Substitutions in a nanobody designed against an L-PSP family endoribonuclease

The target is an endoribonuclease L-PSP family protein from Burkholderiales, and the sequence used may be one domain of it. The site is formed by loops: the N-terminal segment, a leucine-bearing loop and a basic loop near the C-terminus. No binding measurements enter this account, and every structure and outcome is a prediction.

Target sequence: MPAGHYAPAIIHDQLVYMSGTLPLGLSTHAPTPDSSFEAQLRQLLANCDAVLHAAGSATHKVISFTLYLTELGDWDAADQLLADFFGEHRPSRSVICVPRIRKGYAVQATLIAAL

Starting nanobody (VHH) sequence: EVQLLESGGGLVQPGGSLRLSCAASGRTSGILDMAWFRQAPGKERELVSEIVDGVITLYADSVKGRFTISRDNSKNTLYLQMNSLKPEDTAVYYCNADAIIDGREEIYWGQGTLVTVSS

Backbone model:
Amino acid sequence: MPAGHYAPAIIHDQLVYMSGTLPLGLSTHAPTPDSSFEAQLRQLLANCDAVLHAAGSATHKVISFTLYLTELGDWDAADQLLADFFGEHRPSRSVICVPRIRKGYAVQATLIAAL
Amino acid sequence: EVQLLESGGGLVQPGGSLRLSCAASGRTSGILDMAWFRQAPGKERELVSEIVDGVITLYADSVKGRFTISRDNSKNTLYLQMNSLKPEDTAVYYCNADAIIDGREEIYWGQGTLVTVSS
């Protein structure tokens, strides 16, 4: 059986390069692909924060953040939750609508951050 | 088509250990994710642990620190090492695979293996 040829994140030259991150979770409150966009995005952002912390970085050190979503109608909710997540920090940002995300999720992200 | 066959279930005392195996056969090159689910009598089936893309491992809170999921790609086999077993772990355990076959995402299930934890 093949495995994906990638790591969750790579550290190079004091930068963290995060792979595409999904709203994965198995807690009793973790969302499924059928959960609301807001629930999925909250889990996704929590997963991003966990990877940043494990790499020795933080949300205020994010340089570039790219969000993929499957419905443009979710744009305003995304904008609000991203503002809450980053607070006063303003990273370079892209929000892009795509036809599908794996496992049927509504949202996925990748980022680059400083150490 | 992917076929999944579980083994390794049995009767064990509380605090004991078991190792479940799931042998995958058929079009295994299409498999992306593999998981263990369980269903206790009178309860809904629940996700126990999953390997996504062979890279990311997930555990239900109730099993973290006690169960370990792993793969042997040369044998096309998924494992679940279950330690410190409790009566509430008693269930039929099912292997699950999420695959892309002929451009379509397909989900496959094994027939299950029974784990009983009792004194």

Numbering is sequential along each chain and follows no antibody scheme. Target residues are always marked as such; all others belong to the nanobody. In the starting model, CDR1 and nearby framework residues meet target M1 and P2, CDR2 lies against target G4, Y6, P8, L24 and L26, and D33, E50, D53 and D98 face the positive charges of target R102 and K103. Each candidate is made from, and compared with, the baseline, meaning the best design up to that point.

1. When L32R is introduced in CDR1, the predicted complex is tighter. Arginine packs against target R102 as leucine did, which by itself does not explain the gain. Elsewhere, E105 acquires a hydrogen bond to the backbone of target K103, while D53 loses its salt bridge to target R102 and N73 its backbone hydrogen bond to target M1. The benefit may therefore be indirect. L32R enters the baseline.

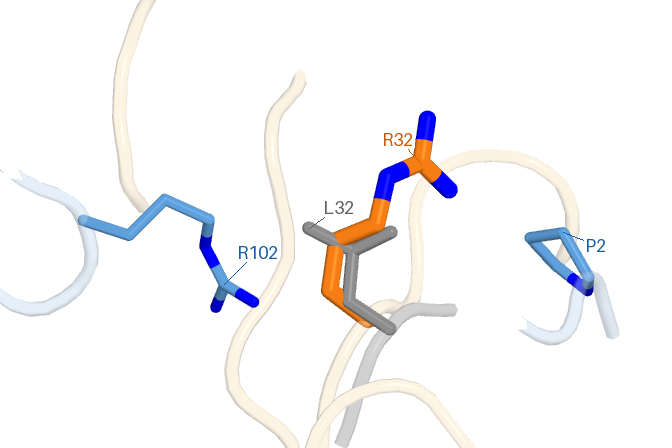
L32R near target P2 and R102, with the old side chain in gray, the new one in orange and target residues in blue. Throughout, dashed lines are the polar contacts of just the one model drawn; only those that persist from model to model count as bonds in the text.

2. With S29T and D33P in CDR1, predicted binding deteriorates sharply. S29 only grazes target P2, whereas D33 forms salt bridges with target R102 and K103. The candidate cannot be placed reliably. Proline removes the charge and constrains the backbone, making it the likelier cause, although the substitutions are not tested separately.

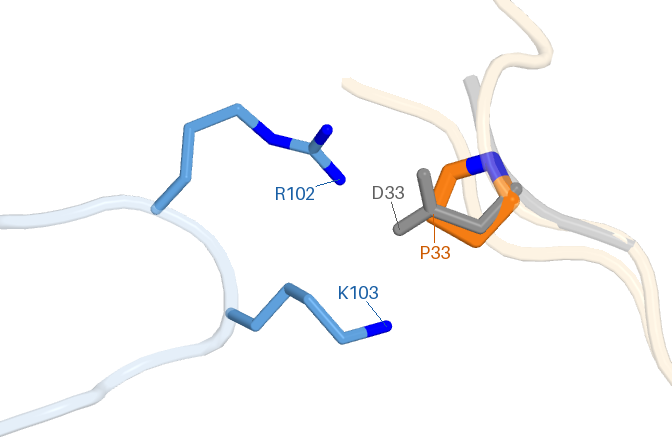
D33P, superimposed on the earlier design's pose, with target R102 and K103.

3. G103Y and E105Q in CDR3 make predicted binding weaker. G103 lies at the margin of target R100, and tyrosine finds no lasting contact. E105 pairs with target R102 and both packs against and hydrogen-bonds to target K103; neutral glutamine merely brushes that lysine. D98 also loses its salt bridge to target R102, though D53 regains its own. Reduced charge pairing plausibly contributes, and the baseline stands.

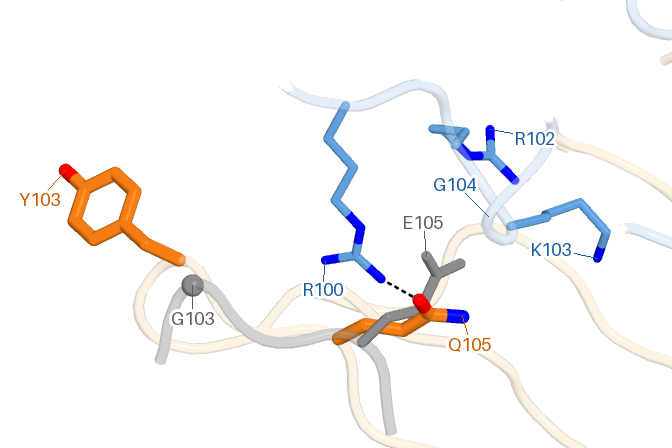
E105Q and G103Y with target R100, R102, K103 and G104.

4. Against the target, the E105F variant is predicted to perform far worse than the baseline. A bulky aromatic ring replaces the carboxylate that engages target R102 and K103, and no dependable binding mode emerges. This single substitution supports the inference that the basic loop favors an acidic partner here.

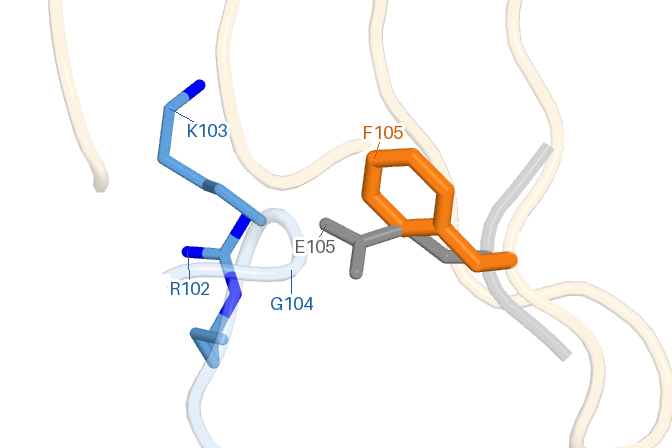
E105F, superimposed on the earlier design's pose, with target R102, K103 and G104.

5. The variant carrying R32E and V52M is expected to bind much worse. In the baseline, R32 rests on target R102 and V52, in CDR2, on target L24. The new complex is too uncertain for contacts to be assigned. Glutamate might seem suited to a neighboring arginine, and methionine may be too long for the space valine fills, but their effects cannot be separated.

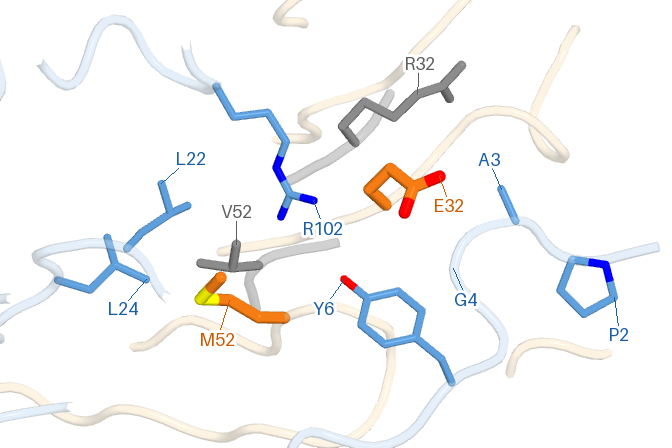
V52M and R32E with target P2, A3, G4, Y6, L22, L24 and R102.

6. When S29R and R104E are introduced, the modelled complex is tighter. Position 29 stays in marginal contact with target P2. In CDR3, R104 has no steady partner, whereas glutamate forms a salt bridge with target R100, and the backbone of G103 gains a hydrogen bond to the same arginine. The contacts suggest that the charge reversal helps, though it is not isolated. Both substitutions are carried forward.

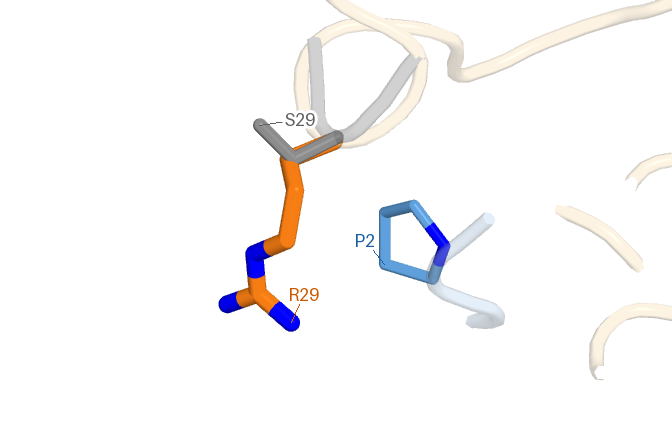
S29R with target P2.

7. With D53E in CDR2, predicted binding holds steady. Glutamate preserves the backbone hydrogen bond to target G4 and the hydrogen bond and packing with target Y6. Its longer side chain also reaches a salt bridge with target R102, while framework R71 stops packing on target M1. These changes may offset each other, and the baseline keeps aspartate.

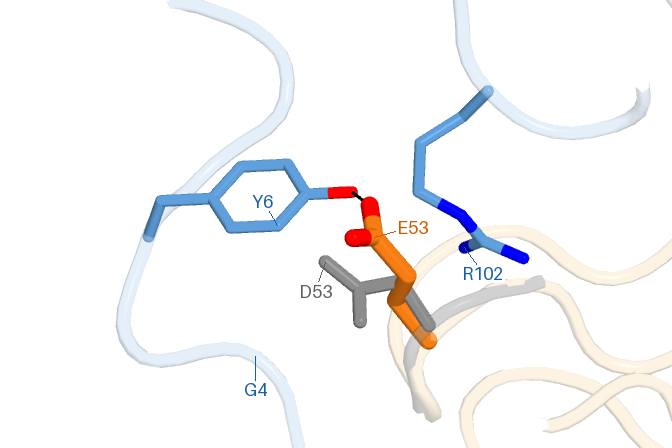
D53E with target G4, Y6 and R102.

8. R29S and V55G make predicted binding much weaker. The first restores the original serine beside target P2. The second deletes a CDR2 side chain that sits against target G4, Y6 and P8. No credible placement results. Since serine was tolerated in earlier baselines, lost nonpolar packing and added flexibility at position 55 are the more probable explanation.

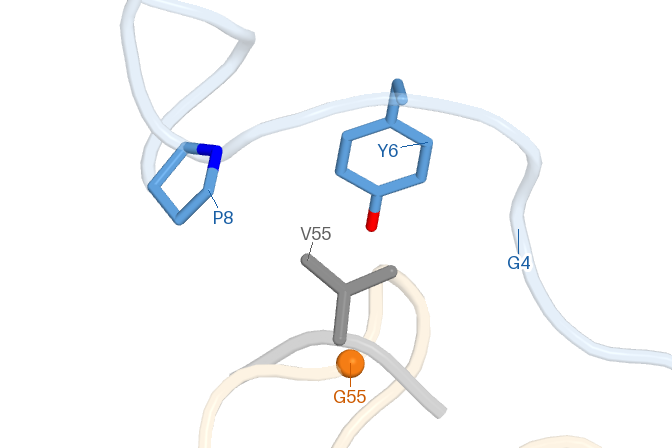
V55G, superimposed on the earlier design's pose, with target G4, Y6 and P8.

9. The D53Y variant performs far worse than the baseline in the prediction. Aspartate is hydrogen-bonded to target G4 and Y6, and with tyrosine the nanobody has no well-defined position on the target. Given that glutamate is tolerated, this spot appears to accept modest lengthening of an acid but not a large neutral ring.

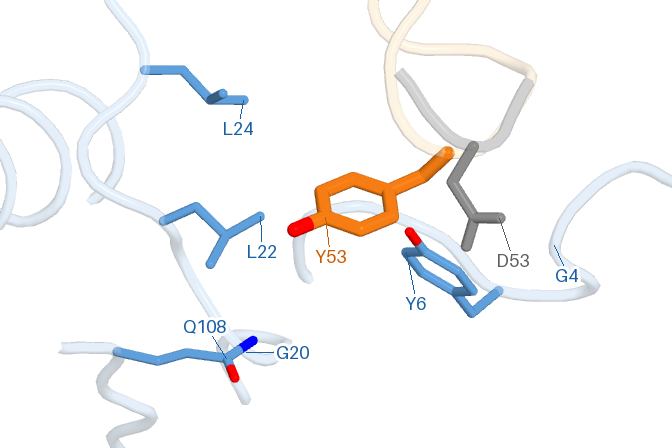
D53Y, superimposed on the earlier design's pose, with target G4, Y6, G20, L22, L24 and Q108.

10. The variant with R29D and E50Y is predicted to bind much worse. Position 29 still just skims target P2. In CDR2, tyrosine replaces the E50 salt bridge to target K103 with a hydrogen bond and adds packing on target L24. These contacts may be a poor substitute for the ion pair, although an effect of R29D cannot be excluded.

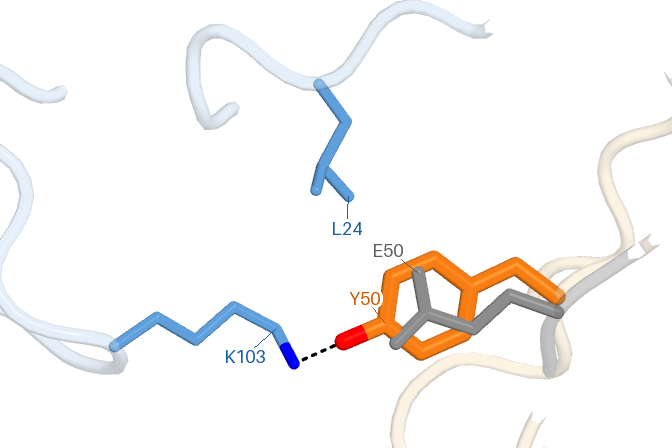
E50Y with target L24 and K103.

11. When R32D and L58T are introduced, the computed complex is far weaker. R32 normally packs on target R102, and L58, in CDR2, spans target L24 and L26. The candidate's orientation is unresolved. Threonine, shorter and more polar, probably covers those leucines poorly, but the acid at position 32 could also be responsible.

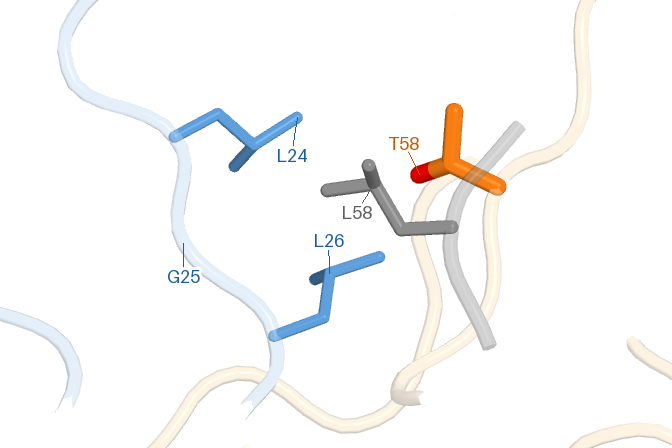
L58T with target L24, G25 and L26.

12. With L58A and D98N, predicted binding deteriorates. Alanine retains contact with target L26 but no longer reaches target L24. In CDR3, asparagine gives up the salt bridges of D98 to target R102 and K103 and only lightly touches them. Either loss could account for the decline, and neither substitution is kept.

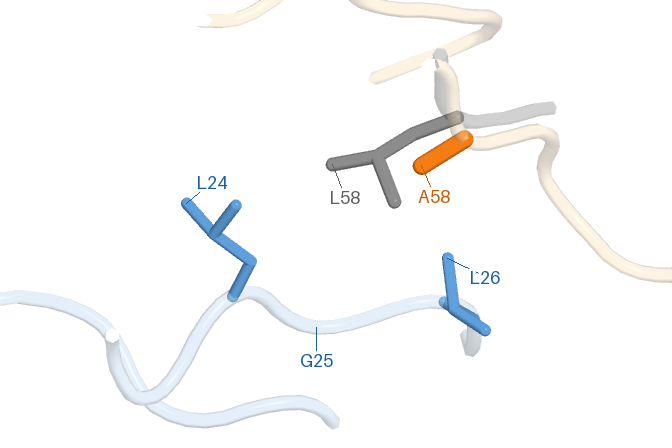
L58A with target L24, G25 and L26.

13. D53E and D98Q make predicted binding stronger. E53 maintains the contacts with target G4 and Y6, this time without a salt bridge. Q98 exchanges the ion pairs with target R102 and K103 for a hydrogen bond and packing with K103. In addition, D33 now packs on target K103 and I100 on target R102. Because D53E alone is neutral, the gain points to D98Q, at least alongside E53; a longer, uncharged side chain may fit better among the surrounding acids. Both enter the baseline.

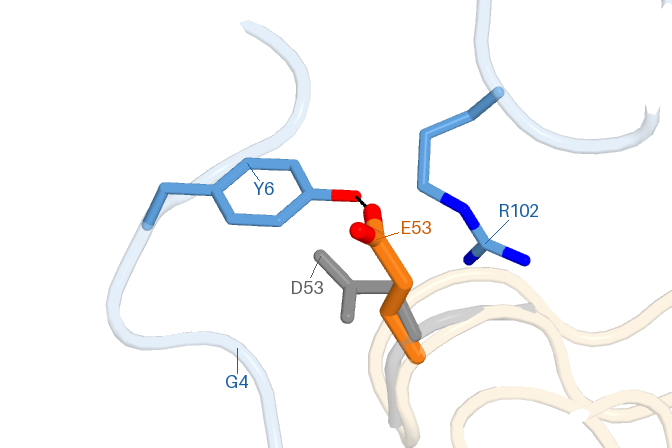
D53E with target G4, Y6 and R102.

14. The R32W variant is predicted to perform worse than the baseline. Tryptophan packs on target P2 and A3 instead of target R102. E53 gains packing on target R102 and I56 on target P8, but E105 loses its salt bridge to target R102 and D33 its packing on target K103. The large ring seems to add N-terminal contact at the expense of the basic loop.

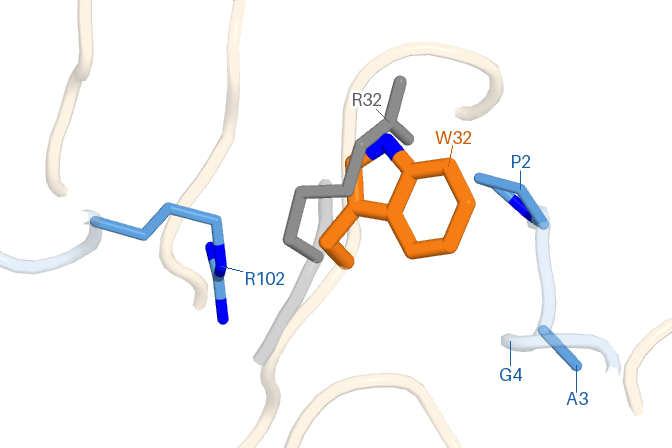
R32W with target P2, A3, G4 and R102.

15. The variant with R32H and I56L is expected to bind far worse. Histidine makes only glancing contact with target P2 and R102, where arginine packed on the latter. In CDR2, residue 56 moves from target L24 to target P8. V52 also leaves target L24, and the packing of D33 and I100 on the basic loop disappears. Both regions seem to loosen, and neither substitution can be singled out.

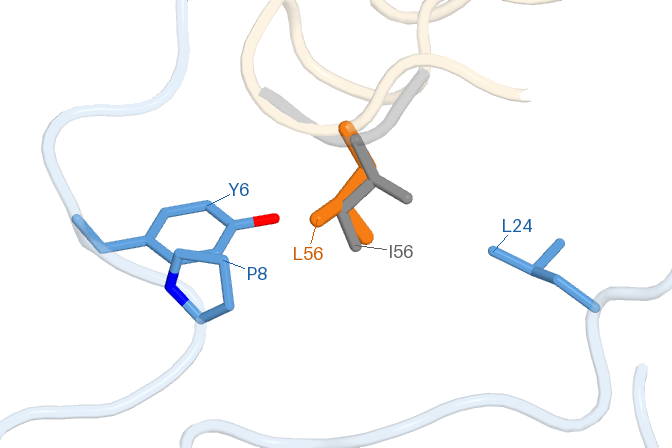
I56L with target Y6, P8 and L24.

16. When R29K and I56S are introduced, the predicted complex is much weaker. Lysine, like arginine, scarcely meets target P2. Serine largely gives up the packing of I56 on target L24. E53 loses its hydrogen bond to target Y6, and I100 and E105 no longer pack on target R102. As R29K is conservative, the missing hydrophobic bulk at position 56 is the likelier cause.

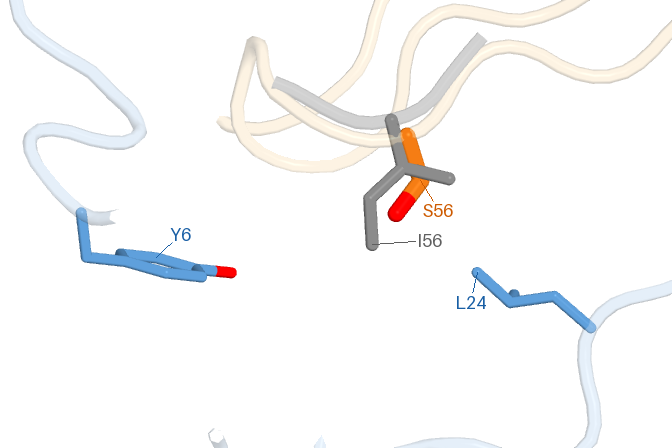
I56S with target Y6 and L24.

17. With T28I and I107K, predicted binding is essentially unchanged. In CDR1, either residue at position 28 only skirts target M1 and P2. In CDR3, neither residue at position 107 holds a contact. This tolerance is consistent with their peripheral locations, and the baseline is retained.

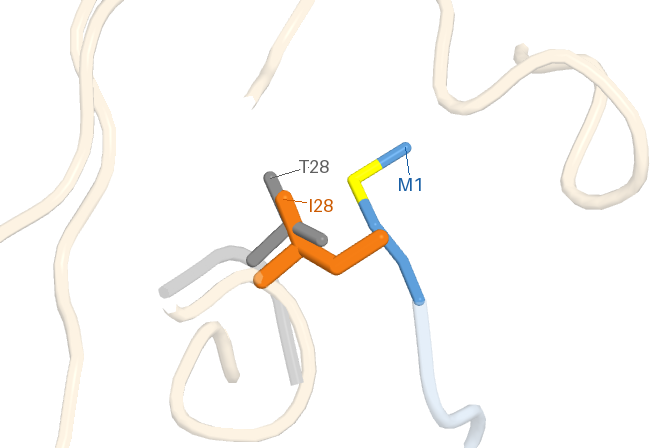
T28I with target M1.

18. R29S and I56G make predicted binding far weaker. Position 29 has little contact with target P2 to lose, whereas glycine removes the whole side chain that rests on target L24. No trustworthy arrangement is found. The result fits a need for isoleucine's shape and bulk at position 56, although that position is never varied alone.

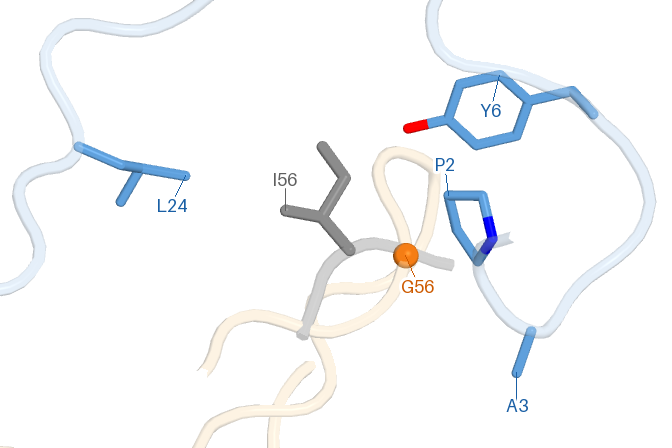
I56G with target P2, A3, Y6 and L24.

19. In the model, the variant with R32L and V55D performs far worse than the baseline. Leucine still packs on target R102, but aspartate abandons valine's contacts with target G4, Y6 and P8 and only grazes target A3. The nanobody shifts: E53 and R71 lose hydrogen bonds to the backbone of target G4 and P2, respectively, and framework L47 leaves target L26. New contacts from K64 to target L26 and R71 to target A3 do not compensate. A charge on this nonpolar patch is probably disruptive, though R32L also undoes an earlier gain.

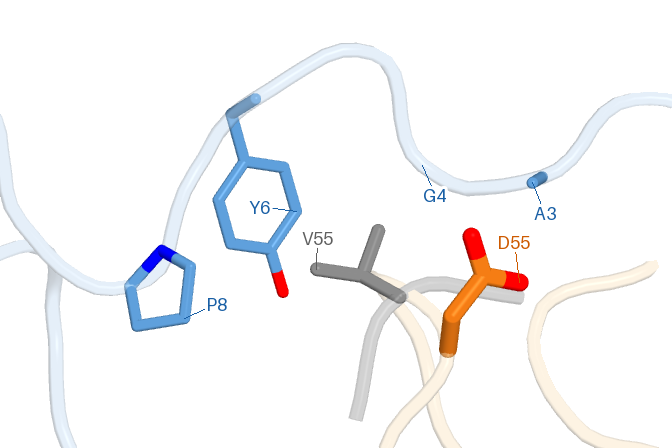
V55D with target A3, G4, Y6 and P8.

The best design overall is candidate 13, carrying S29R, L32R, D53E, D98Q and R104E. It is predicted to bind far better than the starting nanobody, with moderate confidence in the modelled interface.

Final sequence: EVQLLESGGGLVQPGGSLRLSCAASGRTRGIRDMAWFRQAPGKERELVSEIVEGVITLYADSVKGRFTISRDNSKNTLYLQMNSLKPEDTAVYYCNAQAIIDGEEEIYWGQGTLVTVSS

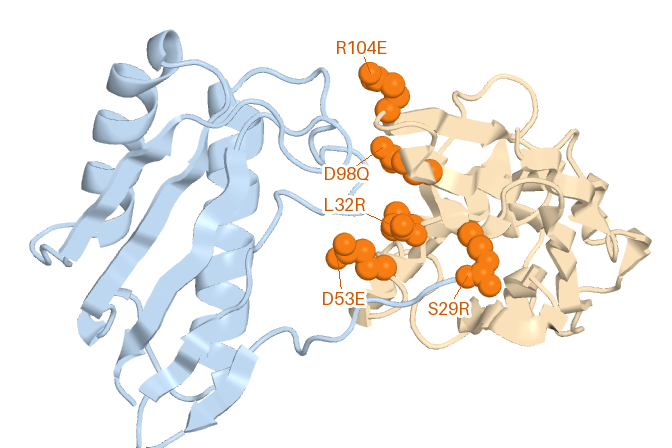
The whole final complex, with the target in pale blue, the nanobody in pale orange and side chains that differ from the start as orange spheres.

The predictions favor a binder that meets the basic loop with well-placed acids: D33 at target R102 and K103, E50 at target K103, E104 at target R100 and E105 at target R102. More negative charge is not always preferred, since glutamine is favored at position 98 alongside E53, and arginine fares best of the residues tried at position 32.

They also favor branched hydrophobic side chains in CDR2, with V52, I56 and L58 covering target L24 and L26, and V55 against target G4, Y6 and P8. Position 53 suits aspartate or glutamate beside target Y6, while positions 28 and 107 appear permissive.

The clearest things to avoid are aromatic replacements at positions 32, 53 and 105, each unfavorable on its own. Evidence from paired substitutions is less direct, but argues against replacing D33 or E50 and against shrinking, reshaping or adding polarity to the hydrophobic CDR2 residues.